User: The target is an SDR family oxidoreductase from Rhodococcus.

Target sequence: MPSSPLRAAGLSLTKSLANEFGADGVRVVAMLVGIIRSGQIVRPAVEAGRDIEEYLAKVADRMKIPLGRVGEPHEFGDTAAFLLSPRAGYLTGTAVHVDGGFCPVI

Starting binder sequence: PRELHIIYPPGMSEAEREAIARQIAERVLDAGWSLDDVVVAAPGYYDENGNVVYNPEVMTLREYIERLRQ

Here is the predicted structure of the unmutated complex.
């Protein structure tokens, strides 16, 4: 997996900030985003006149995403809204993968 | 891609949030990260019907720090 050292460094920073500022009531949460439907991702299919859903299914298969599909923008947005809300008030110093299982490590 | 989210508690004053943001910026830069990799947001709230009320202006740490200079 590319960026594993960068991912590990990001988790260390997340935990460090959460530890330092937790006493102030500040929460620090990382979101690690996988492959989400976007104009950029679908552009090759649009330019070739290909079926977009079939193309995205091939992307998910090539990338070996466990859920078998790319994510939708609202699946990222809904998770972010929850993490920013008081309902997630006990979550800090941790990371949430929004990637359909793509990343092989926790 | 990665985004770190800094979520402030309810009731923290703007001055305290600004002071903490500047300290966080120092930590981020010391770690070799870009201030654009960090997002600052106020917490969302639930209304009396249980719906998420999501009203913070979400911005990068760079944008937040730059607004403090203006």
């Amino acid at each position: 997996m590319p960026s594993s050292p960068l991912r590990a460094a990001g988790l260390s920073l997340t935990k460090s900030l959460a530890n330092e500022f937790g006493a102030d009531g500040v929460r620090v949460v990382a979101m690690l985003v996988g492959i989400i439907r976007s104009g950029q991702i679908v552009r090759p299919a649009v330019e070739a006149g290909r079926d977009i859903e079939e193309y995205l299914a091939k992307v998910a298969d090539r990338m070996k995403i466990p859920l078998g599909r790319v994510g939708e923008p609202h699946e990222f947005g809904d998770t972010a809204a929850f993490l920013l809300s008081p309902r997630a008030g006990y979550l800090t110093g941790t990371a949430v993968h929004v990637d359909g299982g793509f990343c092989p490590v926790i | 891609p990665r985004e770190l989210h800094i979520i402030y508690p309810p009731g923290m004053s703007e001055a305290e949030r600004e002071a903490i943001a500047r300290q966080i910026a120092e930590r981020v830069l010391d770690a070799g990260w870009s201030l654009d990799d960090v997002v600052v947001a106020a917490p969302g709230y639930y209304d009396e019907n249980g719906n998420v009320v999501y009203n913070p202006e979400v911005m990068t740490l760079r944008e937040y720090i730059e607004r403090l200079r203006q």

Expert: Every structure and outcome here is predicted, and none comes from measurement.

User: Is there any binding benefit from M12R?

Expert: No predicted benefit, and no harm. M12, in a binder loop, rests against target D24. Arginine instead hydrogen bonds to that residue's backbone, and binder I20 gains contact with target V26. The exchange appears roughly even, so the starting design remains the current lead.

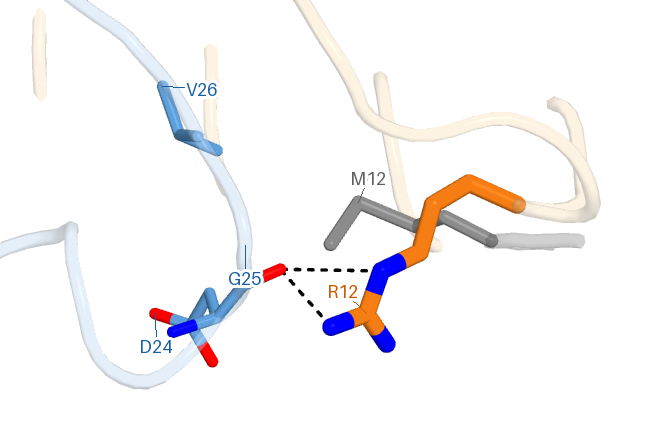
M12R near target D24, G25 and V26, with the old side chain gray, the new one orange and target residues blue. Throughout, dashed lines are the polar contacts of just the one model drawn; a bond that most other predictions lack is treated as absent in the text.

User: Does the binder attach better after Y8F?

Expert: Yes, it is predicted to attach better. Both rings touch target V26 from the binder's first strand, while elsewhere binder R27 gains a hydrogen bond to target S16. Dropping the hydroxyl may suit the nonpolar valine, though the contacts do not establish the cause. This variant becomes the current lead.

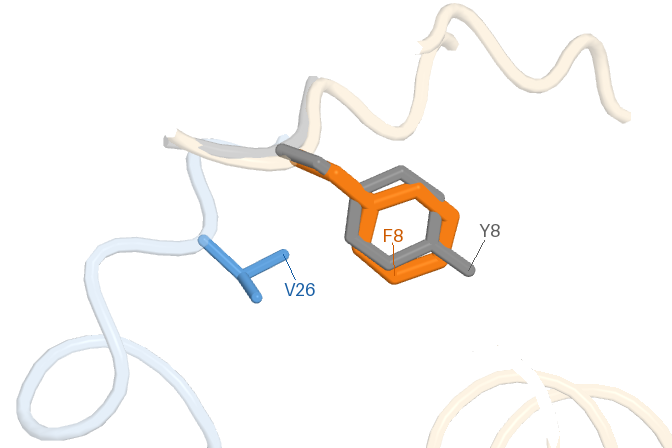
Y8F beside target V26.

User: Is binding enhanced by the variant combining N49R, G50M, N51F and V58L?

Expert: No, predicted binding is diminished. These mutations lie in the binder's third strand and the loop before it. Position 49 loses a backbone hydrogen bond to target R87, position 50 stops grazing target P86, and position 51 still has no lasting contact. Binder L58 meets target L84 more fully than valine does, but binder L4 leaves target A30. No single mutation can be blamed, and none is kept.

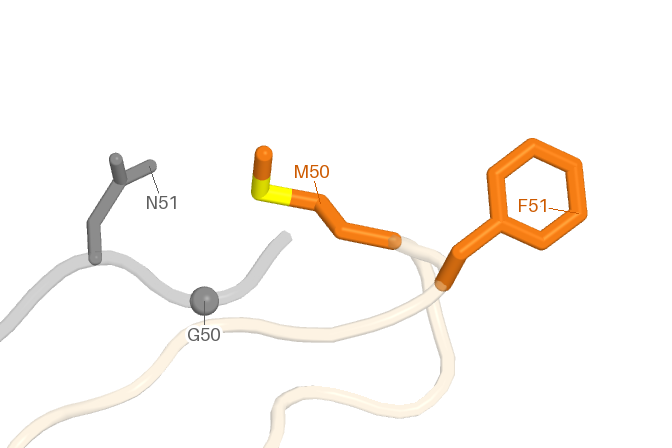
N51F and G50M, with the old binder overlaid on the new pose and no target residue near enough to draw.

User: Does R2F give the target a stronger partner than the current lead?

Expert: No, an equivalent one is predicted. In the first strand, arginine only brushes target M31 and L32, whereas phenylalanine contacts target P2, R7, G10, L11, A30 and L32. Binder W33 and V52 also reach target L6 and S85 respectively, while binder L4 loses target A30. Broader contact need not mean stronger predicted binding, and R2 stays.

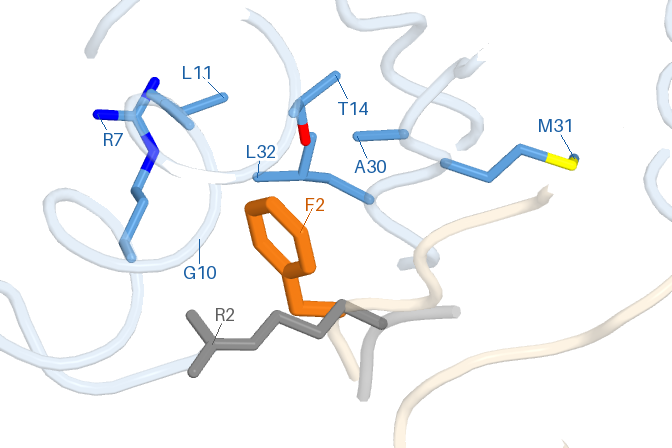
R2F among target R7, G10, L11, T14, A30, M31 and L32.

User: Does H5L bring any binding benefit?

Expert: Yes, a predicted benefit. This first-strand position keeps its backbone hydrogen bond with target V29 and its contact with target M31, and leucine also reaches target L83. A nonpolar side chain probably suits this greasy patch better than histidine. Although binder R27 loses its bond to target S16, H5L joins Y8F in the current lead.

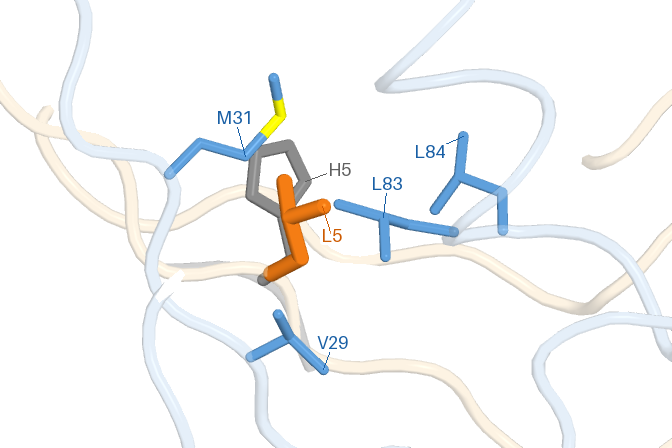
H5L with target V29, M31, L83 and L84.

User: After E3A, does the binder attach better than before?

Expert: No, it is expected to attach less well. Position 3, in the first strand, keeps its backbone hydrogen bond with target M31, and binder R27 regains its bond to target S16. These contacts do not explain the decline. The current lead is unchanged.

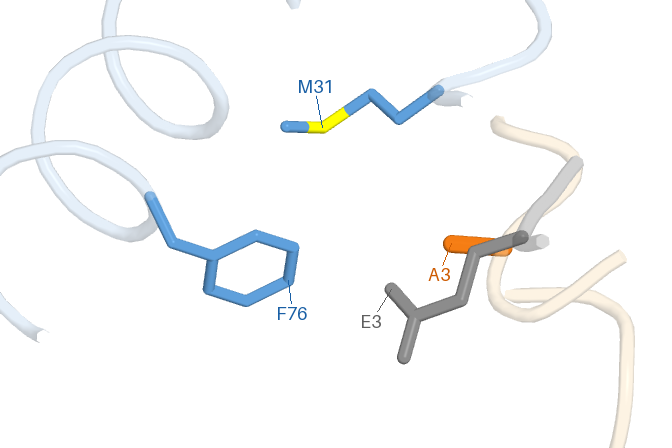
E3A near target M31 and F76.

User: Does P1L enhance binding?

Expert: No, predicted binding is essentially unaltered. At the tip of the first strand, proline and leucine both form a backbone hydrogen bond with target V33. The new side chain adds no contact, and P1 is retained.

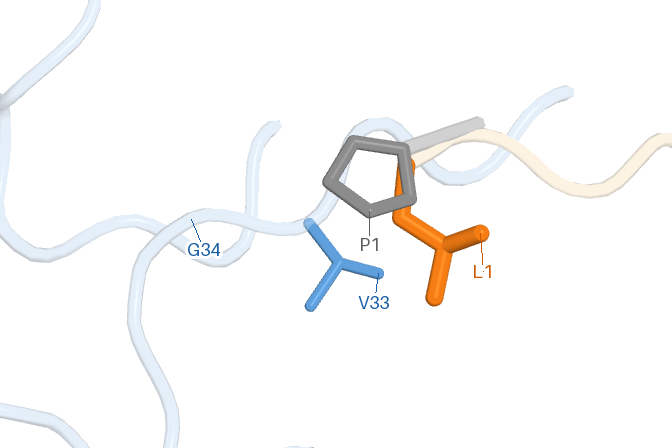
P1L beside target V33 and G34.

User: Does Q23R make the binder a stronger partner?

Expert: No, the predictions show an equivalent one. From the binder's first helix, arginine preserves glutamine's contact with target F21 and adds a salt bridge to target E20. Binder R27 already pairs with that glutamate, which may limit the value of another positive charge. The current lead stays as it is.

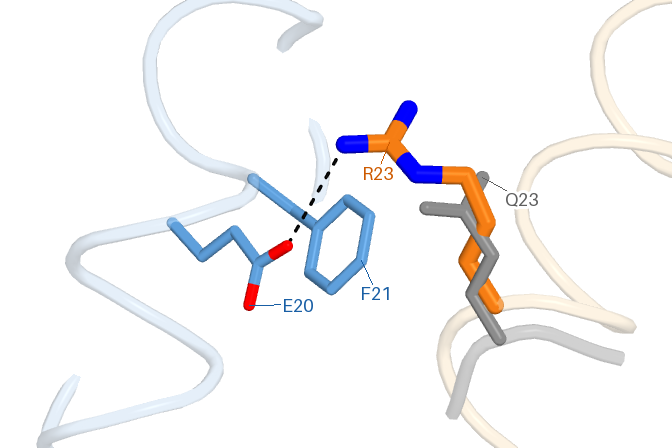
Q23R with target E20 and F21.

User: Any binding benefit from L4I?

Expert: Neither benefit nor harm is predicted. Leucine at this first-strand position touches target L13, T14, V28 and A30, while isoleucine retains only L13. The position seems to tolerate a differently branched nonpolar side chain despite the reduced contact. L4 stays.

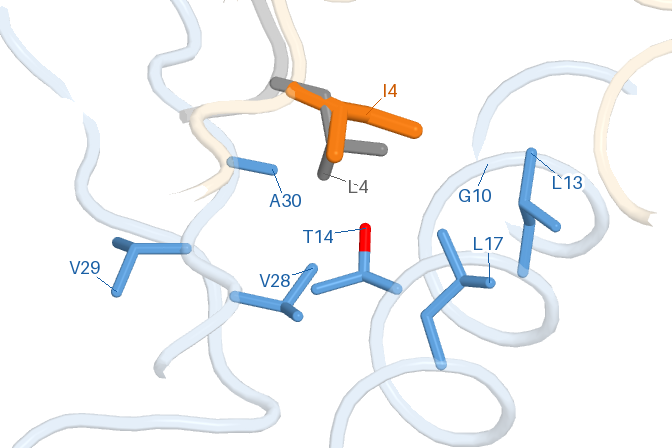
L4I surrounded by target residues including L13, T14, V28 and A30.

User: Does the binder attach better with P9T?

Expert: No, it attaches less well in the predictions. In the loop after the first strand, proline lies against target G25 and V26. Threonine keeps the G25 contact and adds a backbone hydrogen bond there, but loses V26. Binder M12 also gains contact with target G25. Proline's ring may offer shape and packing that threonine fails to make up for, and P9 is kept.

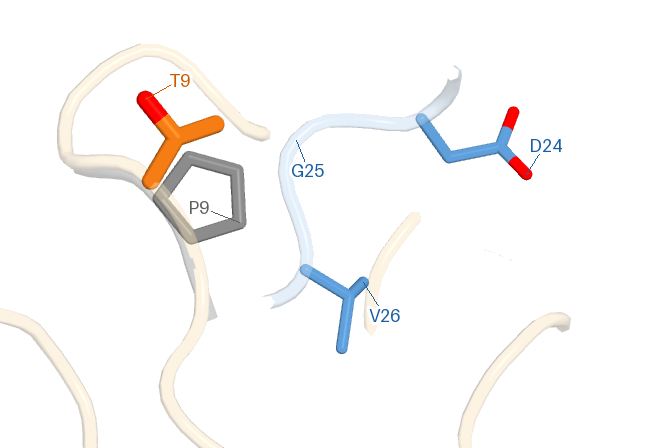
P9T beside target D24, G25 and V26.

User: Is binding enhanced in the I24F variant?

Expert: No, computed binding is diminished. This first-helix position still touches target L17 and F21, and the ring also reaches target V28. Binder Y45 gains target L84, but binder I6 loses target V28 and binder L4 loses target L13. The bulkier ring may crowd the space between the binder's helix and first strand. I24 remains.

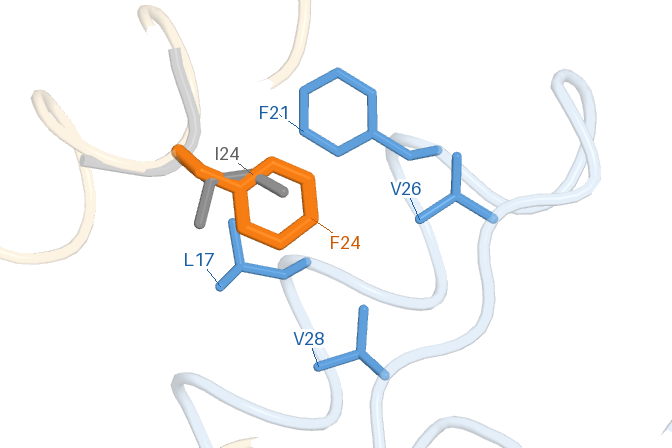
I24F among target L17, F21, V26 and V28.

User: Does L5R give the target a stronger partner?

Expert: No, a weaker one is predicted. Arginine keeps the first strand's backbone bond with target V29 and its contact with target M31, but loses target L83. Binder P1 also loses its backbone bond with target V33. Like histidine, arginine probably matches this nonpolar patch less well than leucine, so the current lead keeps L5.

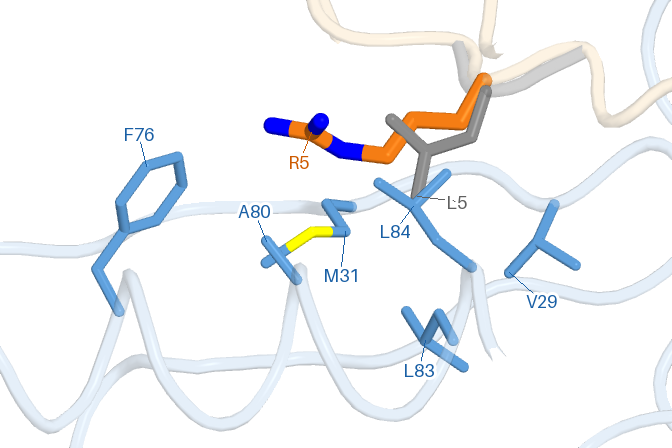
L5R with target V29, M31, F76, A80, L83 and L84.

User: Is there any benefit from P1A, R2N, P9V and Q23E together?

Expert: None. The combination is a large predicted liability. In the first strand, A1 loses the backbone bond with target V33, though N2 bonds to that backbone and sits more fully against target L32. In the loop, V9 gains a backbone bond with target G25 but loses target V26. In the helix, E23 still touches target F21 but brings a negative charge close to target E20.

Elsewhere, binder M12 gains target G25, binder V28 replaces binder W33 against target L13, and W33 bonds to the backbone of target L6. Charge repulsion and the altered loop are plausible causes, but their effects cannot be separated. None of these mutations is kept.

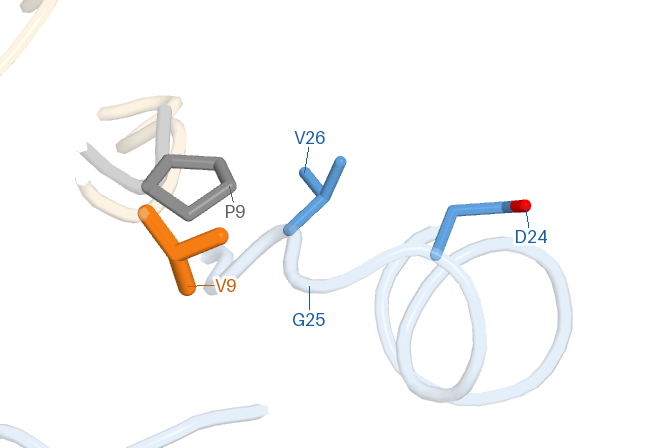
P9V near target D24, G25 and V26.

User: Does the binder attach better after E3A, Q23R, P43Q and P56V together?

Expert: Yes, it is predicted to attach better. Binder A3 keeps its backbone bond with target M31 and now touches target F76, while binder R23 keeps target F21 and adds the salt bridge to target E20. Position 43, in the second strand, has no lasting target contact before or after. In the third strand, V56 settles against target L84, which proline only grazes.

Binder P1, R2 and L5 gain packing against target V33, L32 and V29 respectively, while binder L4 loses target L13, T14 and A30. Alone, E3A is predicted to hurt and Q23R to be neutral, so context may matter and no single mutation earns the credit. All four enter the current lead.

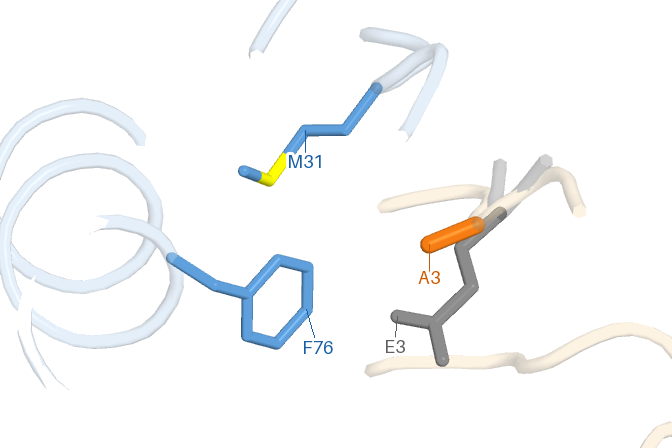
E3A beside target M31 and F76.

User: Is binding enhanced by V53R?

Expert: No, modelled binding is essentially unaltered. Neither residue at this third-strand position stays in contact with the target, which probably explains why the added charge matters so little. V53 stays.

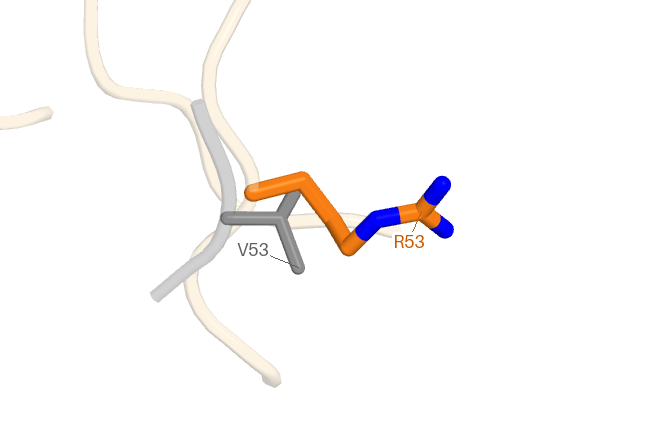
V53R, with no target residue close enough to show.

User: Does P9R make a stronger partner than the current lead?

Expert: No, an equivalent one is expected. Like threonine and valine in this loop, arginine keeps target G25, adds a backbone bond there and loses target V26. It also hydrogen bonds to the backbone of target D24, while binder I20 picks up target V26 and binder L4 regains target A30. These additions may compensate for the missing proline. P9 is retained.

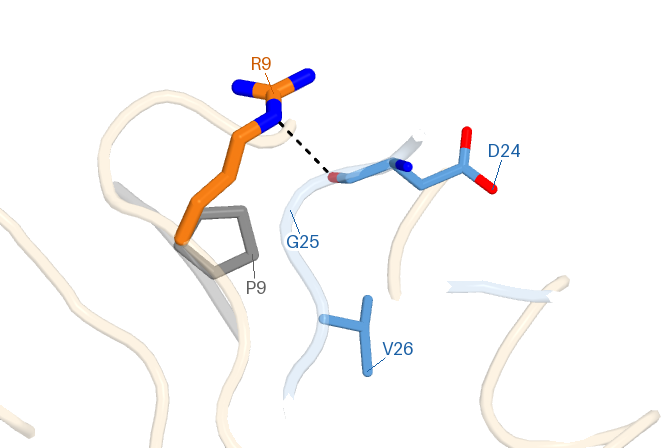
P9R with target D24, G25 and V26.

User: Which design is best overall?

Expert: It is the current lead, carrying E3A, H5L, Y8F, Q23R, P43Q and P56V. It is predicted to bind far better than the starting design, and its interface is modelled with confidence.

Final sequence: PRALLIIFPPGMSEAEREAIARRIAERVLDAGWSLDDVVVAAQGYYDENGNVVYNVEVMTLREYIERLRQ

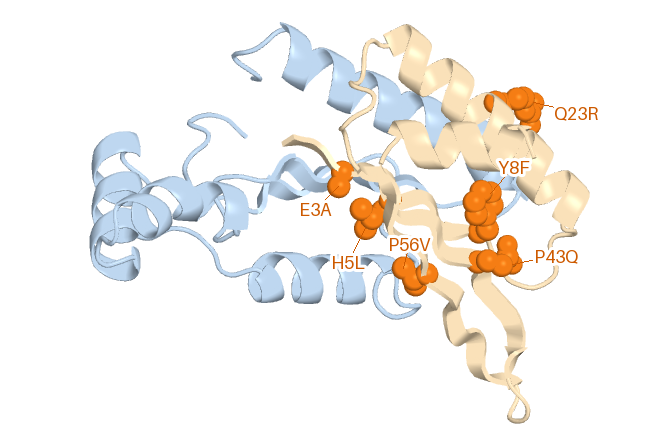
The final complex, with the target pale blue, the binder pale orange and side chains that differ from the start as orange spheres.

User: What does this target want from a binder?

Expert: The predictions favor a strand that pairs with the target's backbone, with binder positions 1, 3, 5 and 7 bonding to target V33, M31, V29 and R27. Along it, they favor leucine at 5, facing target M31, L83 and L84, and phenylalanine at 8 against target V26. Positions 1, 2 and 4 tolerate the single mutations tested, and either proline or arginine suits loop position 9.

In the modelled helix, binder I20, I24, V28 and A31 cover the nonpolar face formed by target L13, L17 and F21, helped by binder W33 in the following loop. Binder R23 and R27 supply positive charge to target E20, while binder V40 and V56 meet target L84. Alanine at 3, arginine at 23, glutamine at 43 and valine at 56 are favored only as a group.

The predictions argue against histidine or arginine at 5, a bulky ring at 24, threonine at 9 and E3A alone. Negative charge beside target E20 also looks unfavorable, though that evidence comes only from a combined variant.